Mutations in a minibinder against a SAM-dependent methyltransferase

The target was a lipopolysaccharide biosynthesis protein, a SAM-dependent methyltransferase: MAETFEPFIARERIVGPHKFDIHIEDELGRQWYNYPNQWQSERQWWVDTIKPGATVLEVGAHQGLTTVLLALCTGPTGVVHAWEASPSNASIIARNAKLNNLFNVVVHPYAAGDKKGFLPVQDSLGSFMVLASDQDPRMSTKVEVVTLDDDYDHAKKVDFLKIDVDGADLEVILGAQKILADRPFINLELHNFLFQDATTTTKKIVDIFEALEYRFQVDGYDDKGIVDAGMSLDVAWLTSFRFAQIFCTPV

The starting binder had 66 residues: GIMRGLYRMFLKSSEEELEKFLKYFTPITQEALRFIYHYFRDPNSLKDPEASAKMREKVRIFFATL

In silico complex, binder last:
Amino acid sequence: MAETFEPFIARERIVGPHKFDIHIEDELGRQWYNYPNQWQSERQWWVDTIKPGATVLEVGAHQGLTTVLLALCTGPTGVVHAWEASPSNASIIARNAKLNNLFNVVVHPYAAGDKKGFLPVQDSLGSFMVLASDQDPRMSTKVEVVTLDDDYDHAKKVDFLKIDVDGADLEVILGAQKILADRPFINLELHNFLFQDATTTTKKIVDIFEALEYRFQVDGYDDKGIVDAGMSLDVAWLTSFRFAQIFCTPV
Amino acid sequence: GIMRGLYRMFLKSSEEELEKFLKYFTPITQEALRFIYHYFRDPNSLKDPEASAKMREKVRIFFATL
């Protein structure tokens, strides 16, 4: 029988100059966020790159720890738009923004993809799994899918785009072509092992990025953490890692 | 995301620490998470298409029962 989780607030999480509080809503949150030092290399890159007043789009916000950090980076004159398909996670993002007195977070409770539609999902208390079919007996609801290009109102030029979705990496990018024309800084967490065909999918992503005028930095991860770093998007090299963080600086 | 969080945690976890974590999940989810734990810790798993296909199945189960 599963143990009952008792939610709580973890206070004074730290990344660089930023301190913030976070709601811990489940055992994943406790394992990941119940330490004061929340530094990661990509989080430091956000801190170094995002300027006060920036417009930031975040795809795959989960429970909003990263959303809070991004909103602190933009300051009160900037804005963070966060896409998170789970209604319960989207609610937790909003609660975390409120907890930190952040009024510059806009939550979009939709999945981001390459076309408008619906995906059948299994909704399990704060997490979604996308099903292959709405005929799957585990189906409990459908999640609305939007493209970033259609759902973002384009009132401001996008300065920064963060994509961290578990396997929908290419689809999000395909749906964000108008946003890419703003030439934002980009951080993509690449999820090779979740792609049906890792080489083909990664090549499509690489071709899109290389057609734009960007400078790249990549951190590659395997069973020992960061094991390599580079400045080019070689497909065979990228697919040799379980994860890669890709950082794109407009030139 | 969720999978990178599990990856980072599982690289640092002993089997004893894993079992303490698993108490918060149902038996079906525990079985999926044990597979995911070993997949992430095996340096050859990414190069094995059968392991990768099974990993995607176990990830689907984990998200469905989470």
């Amino acid at each position: 029988m599963a143990e009952t989780f008792e939610p709580f607030i973890a206070r004074e999480r730290i990344v660089g100059p930023h301190k913030f509080d976070i709601h811990i809503e489940d055992e994943l949150g406790r394992q990941w966020y119940n330490y004061p030092n929340q530094w990661q290399s990509e989080r430091q890159w956000w801190v170094d790159t995002i300027k006060p007043g920036a417009t930031v789009l975040e795809v795959g916000a989960h429970q909003g720890l990263t959303t809070v950090l991004l909103a602190l980076c933009t300051g009160p004159t900037g804005v963070v738009h966060a896409w998170e398909a789970s209604p319960s996670n989207a609610s937790i993002i909003a609660r975390n923004a409120k907890l930190n007195n952040l009024f510059n977070v806009v939550v979009h409770p939709y999945a981001a993809g390459d076309k408008k539609g619906f995906l059948p999902v299994q909704d399990s208390l704060g997490s979604f799994m996308v099903l292959a079919s709405d005929q799957d007996p585990r189906m409990s609801t459908k999640v609305e899918v939007v493209t970033l290009d259609d759902d973002y109102d384009h009132a401001k030029k996008v300065d920064f785009l963060k994509i961290d979705v578990d396997g929908a990496d290419l689809e999000v990018i395909l749906g964000a072509q108008k946003i890419l024309a703003d030439r934002p800084f980009i951080n993509l967490e690449l999820h090779n092992f979740l792609f049906q065909d890792a080489t083909t999918t990664t090549k499509k992503i690489v071709d899109i990025f290389e057609a734009l005028e960007y400078r790249f930095q990549v951190d590659g991860y395997d069973d020992k953490g960061i094991v390599d770093a580079g400045m080019s998007l070689d497909v065979a090299w990228l697919t040799s890692f379980r994860f890669a963080q890709i950082f794109c600086t407009p030139v | 995301g969720i999978m990178r969080g599990l990856y980072r945690m599982f690289l640092k976890s002993s089997e004893e620490e894993l079992e303490k974590f698993l108490k918060y999940f149902t038996p079906i989810t525990q079985e999926a998470l044990r597979f995911i734990y070993h997949y992430f810790r095996d340096p050859n798993s990414l190069k094995d298409p059968e392991a990768s296909a099974k990993m995607r199945e176990k990830v689907r189960i984990f998200f469905a029962t989470l």

The target's site combined acidic groups (D164, D166, E189) with nonpolar surfaces around L28, W32, F193 and F243. The binder's first helix lay among these, while its other helices and loops reached outward to target E3, L194 and R242. All structures and outcomes here are computed predictions, untested by experiment.

Trial 1, F to K at position 63, left predicted binding about the same. In the binder's fourth helix, a ring resting against target D166 gave way to a salt bridge with it. Binder M3 lost its backbone hydrogen bond to that aspartate, perhaps cancelling the gain. The starting design remained the running best.

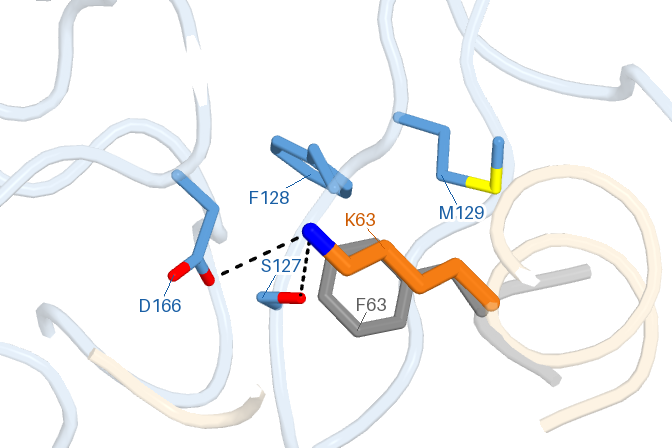
F to K at position 63, with the old side chain gray, the new one orange, and target S127, F128, M129 and D166 blue. Each close-up shows one of several predicted models, with close polar atoms joined by dashes; the description keeps to bonds found in a majority of the models.

Trial 2, R to D at position 4, was predicted to impair binding severely. This first-helix arginine had formed salt bridges with target E42 and E189 and lain against Y221 and F243. The mutant could not be placed reliably, plausibly because aspartate put negative charge among acids.

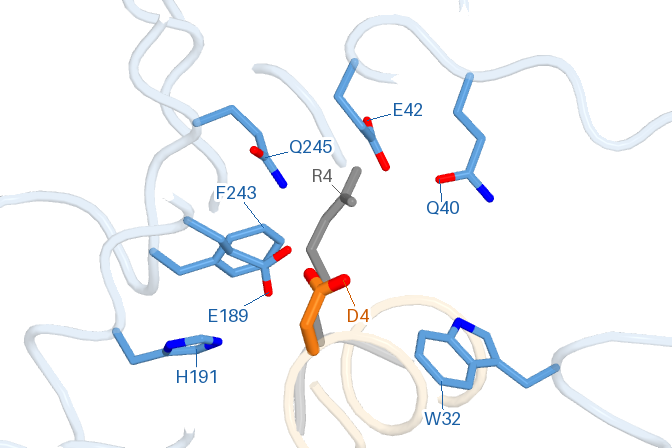
R to D at position 4, with target E42, E189 and F243.

With F to N at position 21, trial 3 was predicted to bind far worse. The ring, on the second helix, had covered target E27, L28 and Q31. Asparagine offered only a hydrogen bond to Q31, apparently a poor exchange for buried surface.

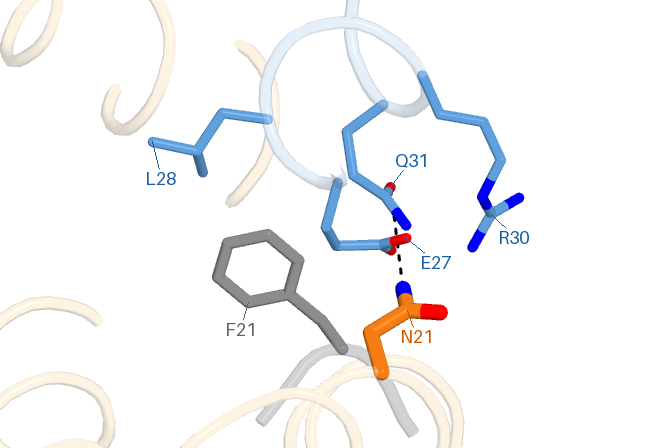
F to N at position 21, with target E27, L28 and Q31.

Trial 4 combined I to L at position 2, F to R at position 21 and K to R at position 23, and predicted binding fell sharply. The original residues had met target W32 and H62, the L28 patch, and the E3 backbone, respectively. No dependable pose emerged to show which mutation was responsible.

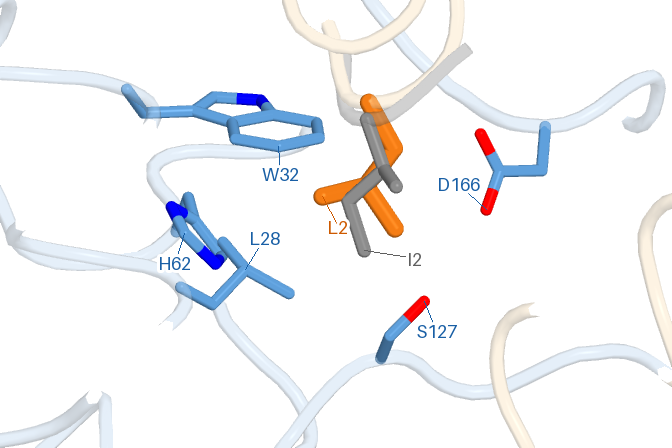
I to L at position 2, with target W32, H62 and D166.

In trial 5, R to A at position 8 was predicted to impair binding. The first-helix arginine had only grazed target Q40, and alanine made no lasting contact. The cost may have been indirect, since binder M3 lost its bond to target D166 and binder L46 left target F193.

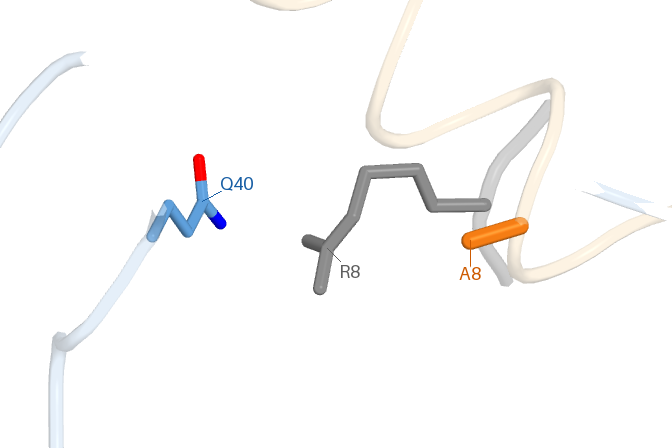
R to A at position 8, with target Q40.

Trial 6, L to V at position 46, was predicted to bind worse. This loop leucine had nestled against target F193, F241 and R242, which the shorter valine seemed unable to reach. Binder S45, R56 and V59 also lost contacts.

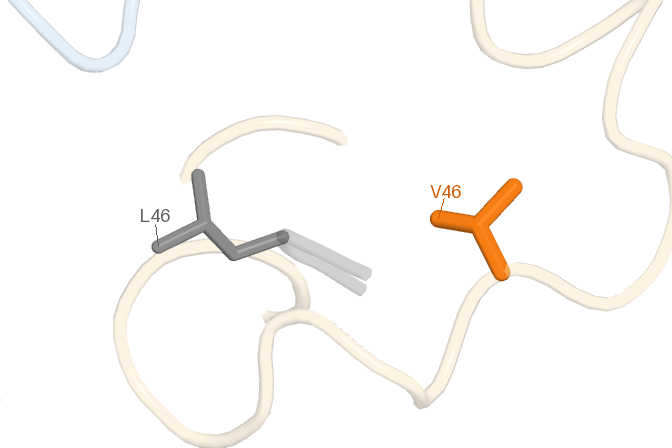
L to V at position 46, with the old binder laid onto the new pose.

Trial 7 brought G to N at position 5, L to Y at position 46 and F to K at position 63, together predicted to improve binding. Binder N5 leaned on target W32, replacing a backbone hydrogen bond. The tyrosine hydrogen-bonded to the backbone of target S240, and the lysine paired with target D166. Since the lysine alone had made little difference, the other mutations probably contributed. This design became the running best.

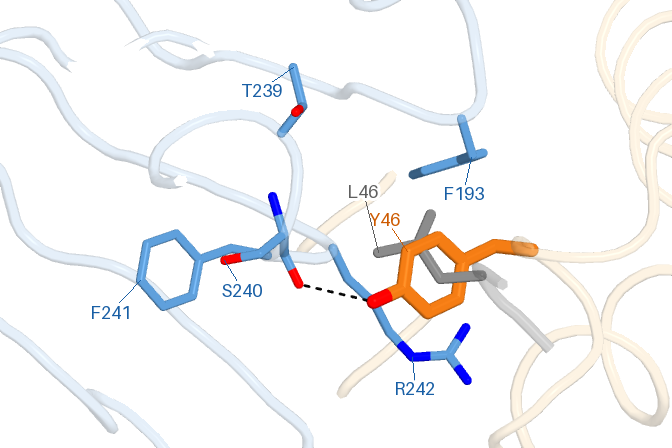
L to Y at position 46, with target F193, S240 and R242.

Y to G at position 39, in trial 8, was predicted to impair binding. The third-helix tyrosine had merely brushed target F193 and R242, and glycine held no contact. Glycine may have loosened the helix, as binder M55 and F62 also disengaged.

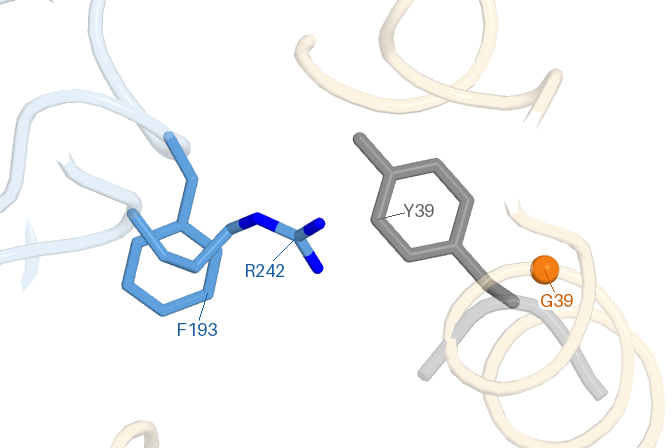
Y to G at position 39, with target F193 and R242.

Trial 9 joined R to H at position 8, Y to L at position 39 and R to L at position 60, and was predicted to bind worse. All three positions made only glancing contacts before and after. The binder shifted, however, and its K63 lost the salt bridge to target D166, a possible source of the cost.

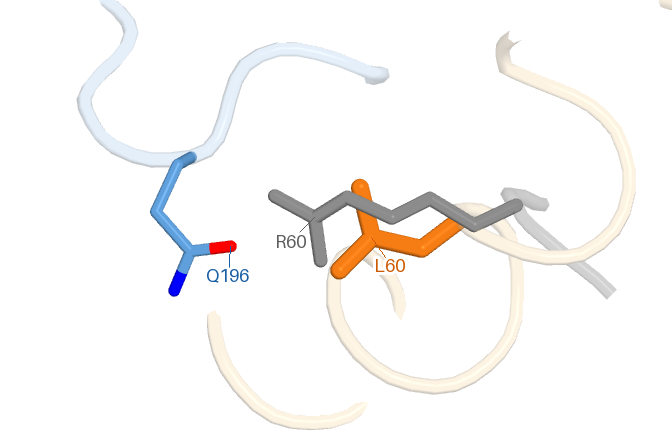
R to L at position 60, with target Q196 and the old binder laid onto the new pose.

Trial 10 made L to F at position 6, Y to V at position 24 and D to Q at position 42, with little change in predicted binding. In a shifted pose, the phenylalanine reached beyond target W32 to L28 and F128. The valine gave up target E3 and F5, and position 42 lost its backbone bond to target R242. Gains and losses may have balanced, and the mutations were not kept.

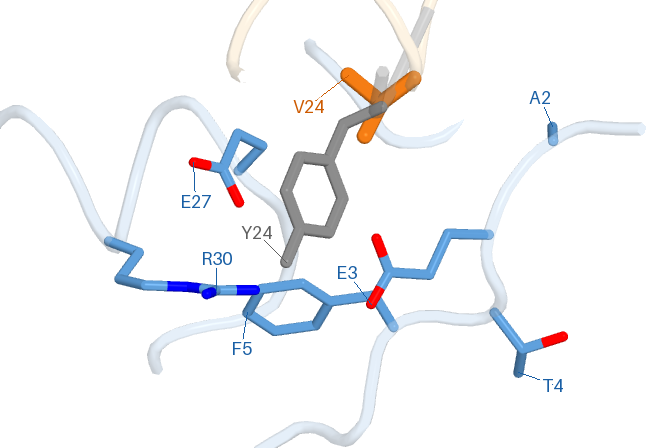
Y to V at position 24, with target E3, F5 and E27.

Trial 11, Y to H at position 7, was predicted to bind better and became the running best. The first-helix tyrosine had touched target D222, D223, R242 and F243. The smaller histidine kept F243 and hydrogen-bonded to the D222 backbone, while binder M9 gained target W32. The contacts do not readily explain the improvement, since binder R4 lost its salt bridges.

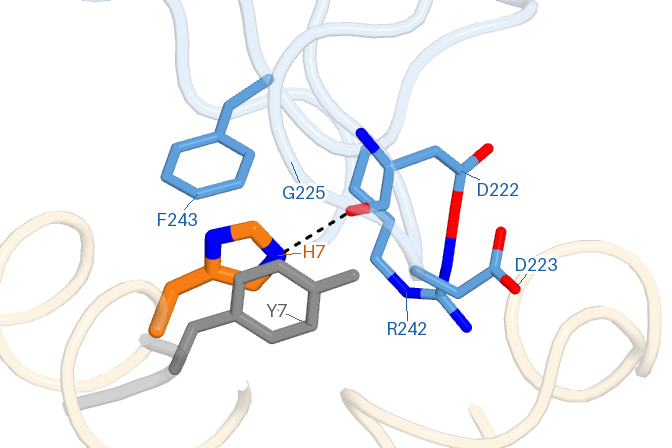
Y to H at position 7, with target D222, D223, R242 and F243.

In trial 12, I to V at position 2, Y to F at position 39 and L to D at position 66 were predicted to impair binding. Valine retained target W32 and H62, but residue 39 traded target R242 for F193, and the terminal residue lost its backbone bond to target S86. The pose moved, and restored salt bridges at binder R4 evidently did not compensate.

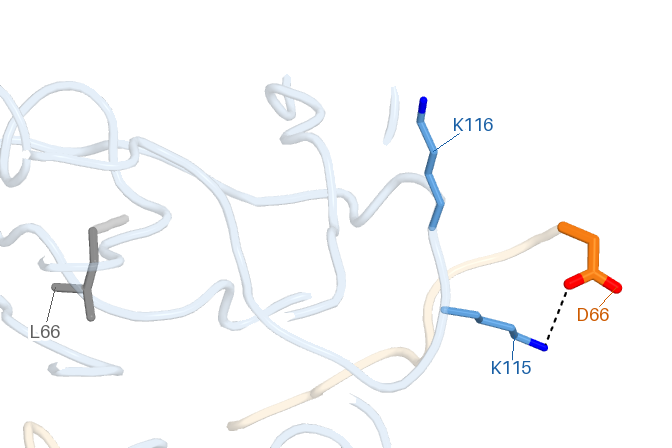
L to D at position 66, with target K115 and K116 and the old binder laid onto the new pose.

Trial 13, with M to R at position 3, F to Y at position 25 and F to I at position 40, was predicted to bind much worse. Binder M3 and F40 had rested on target F193, and binder F25 on target L28. The mutant's placement was uncertain, so disrupted nonpolar packing is only a plausible cause.

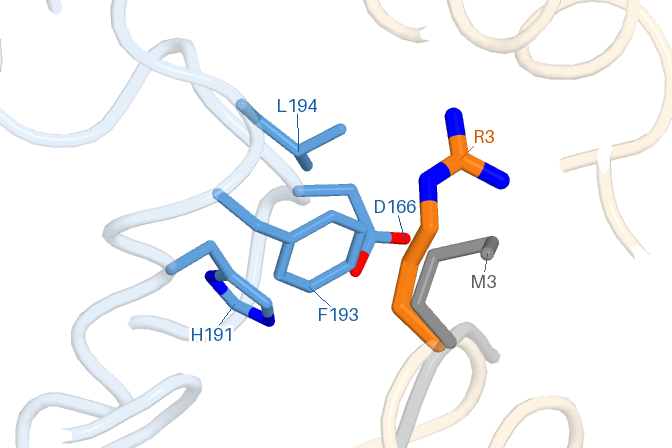
M to R at position 3, with target D166, H191, F193 and L194.

Trial 14 introduced R to P at position 8, N to K at position 44 and Y to F at position 46, and was predicted to impair binding greatly. The binder moved, and none of the new residues held the target. Phenylalanine lacked the hydroxyl that had probably bonded to the backbone of target T239 and F241, but proline could equally have distorted the first helix.

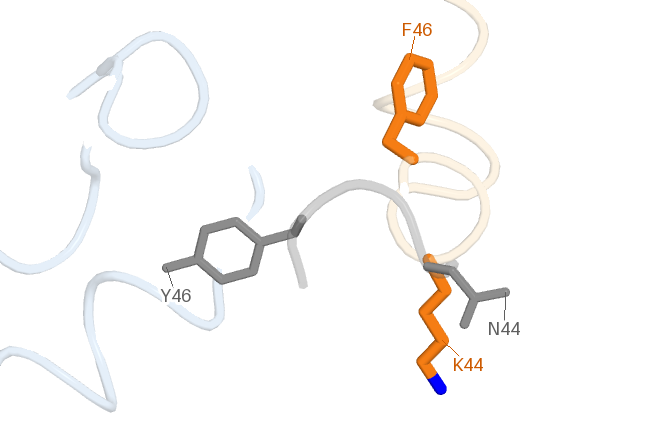
Y to F at position 46 and N to K at position 44, with the old binder laid onto the new pose.

After L to T at position 11, P to D at position 43 and R to N at position 56, trial 15 was predicted to bind far worse. Threonine lost touch with target K224, while asparagine stayed against target L194. The new loop aspartate sat close to target D223, suggesting charge repulsion, though its effect was not isolated.

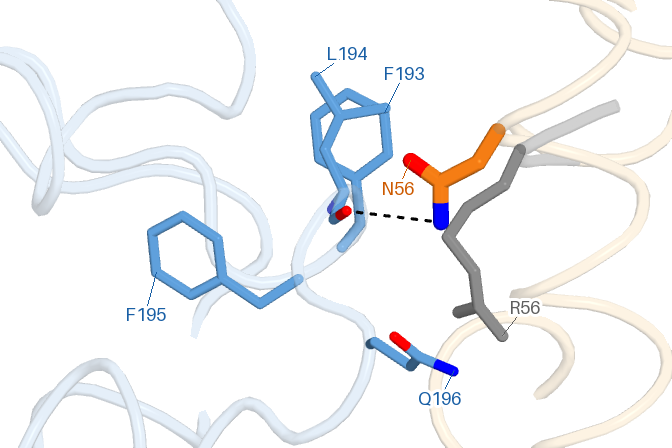
R to N at position 56, with target L194 and F195.

Trial 16 combined K to E at position 20, S to N at position 52 and M to V at position 55, and was predicted to improve binding. Positions 20 and 52 had no stable target contact before or after, and valine met target F193 as methionine had. The contacts left the gain unexplained. All three mutations passed into the running best.

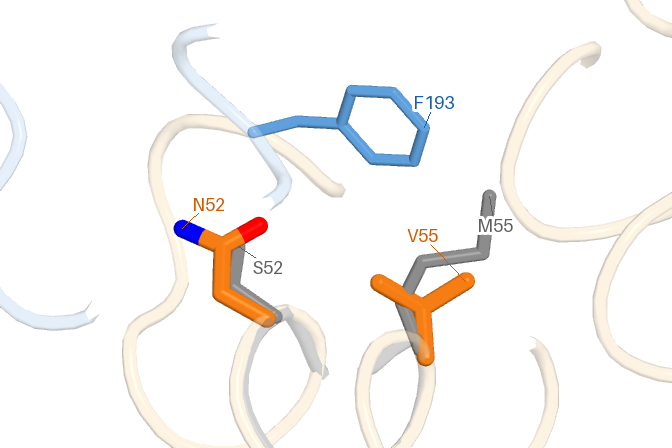
M to V at position 55 and S to N at position 52, with target F193.

In trial 17, F to W at position 40, S to W at position 45 and R to L at position 56 were predicted to impair binding severely. Residue 40 lost target F243, residue 45 its hydrogen bond to target R242, and residue 56 its bond to the backbone of target F195. The pose shifted, perhaps to accommodate the bulky tryptophans.

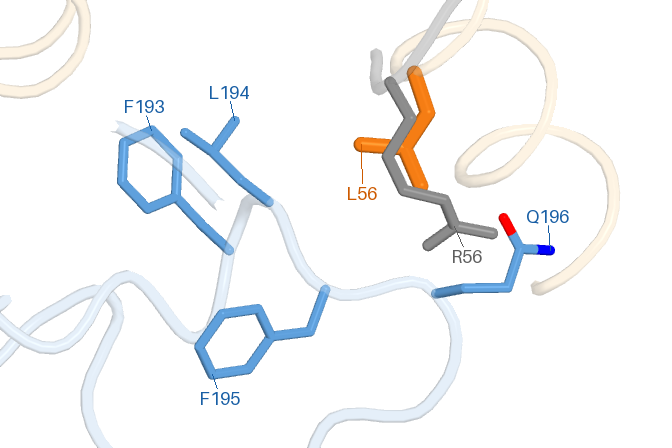
R to L at position 56, with target F193, L194 and F195.

The best design overall came from trial 16 and also carried the mutations of trials 7 and 11. It had a confidently modelled interface and was predicted to bind far better than the start: GIMRNLHRMFLKSSEEELEEFLKYFTPITQEALRFIYHYFRDPNSYKDPEANAKVREKVRIFKATL

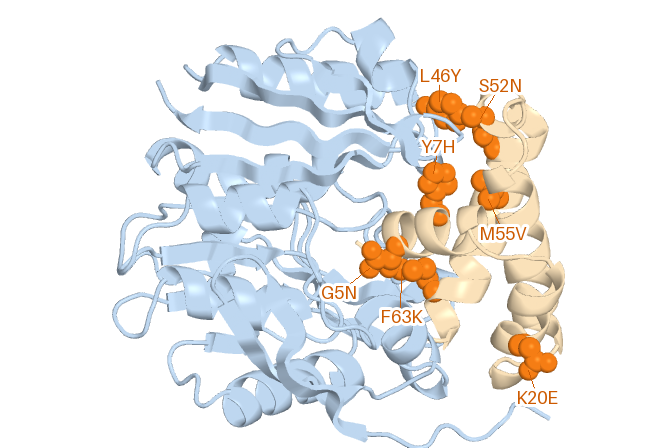
The final complex, with the target pale blue, the binder pale orange and the mutated side chains as orange spheres.

The predictions favor a binder whose first helix presents arginine at position 4 to target E189, Y221 and F243, although its salt bridges appeared dispensable. They also favor histidine over tyrosine at 7, arginine at 8, phenylalanine at 21 against target L28, and tyrosine at 39. Position 46 appears to need a side chain long enough to reach target F193 and R242, with tyrosine adding bonds to the target's backbone. Grouped mutations suggest, less firmly, keeping nonpolar residues at binder positions 2, 3, 25 and 40. The predictions argue against acids facing target E189 or D223, glycine or proline replacing helical residues at the interface, and possibly tryptophans crowded beside target R242.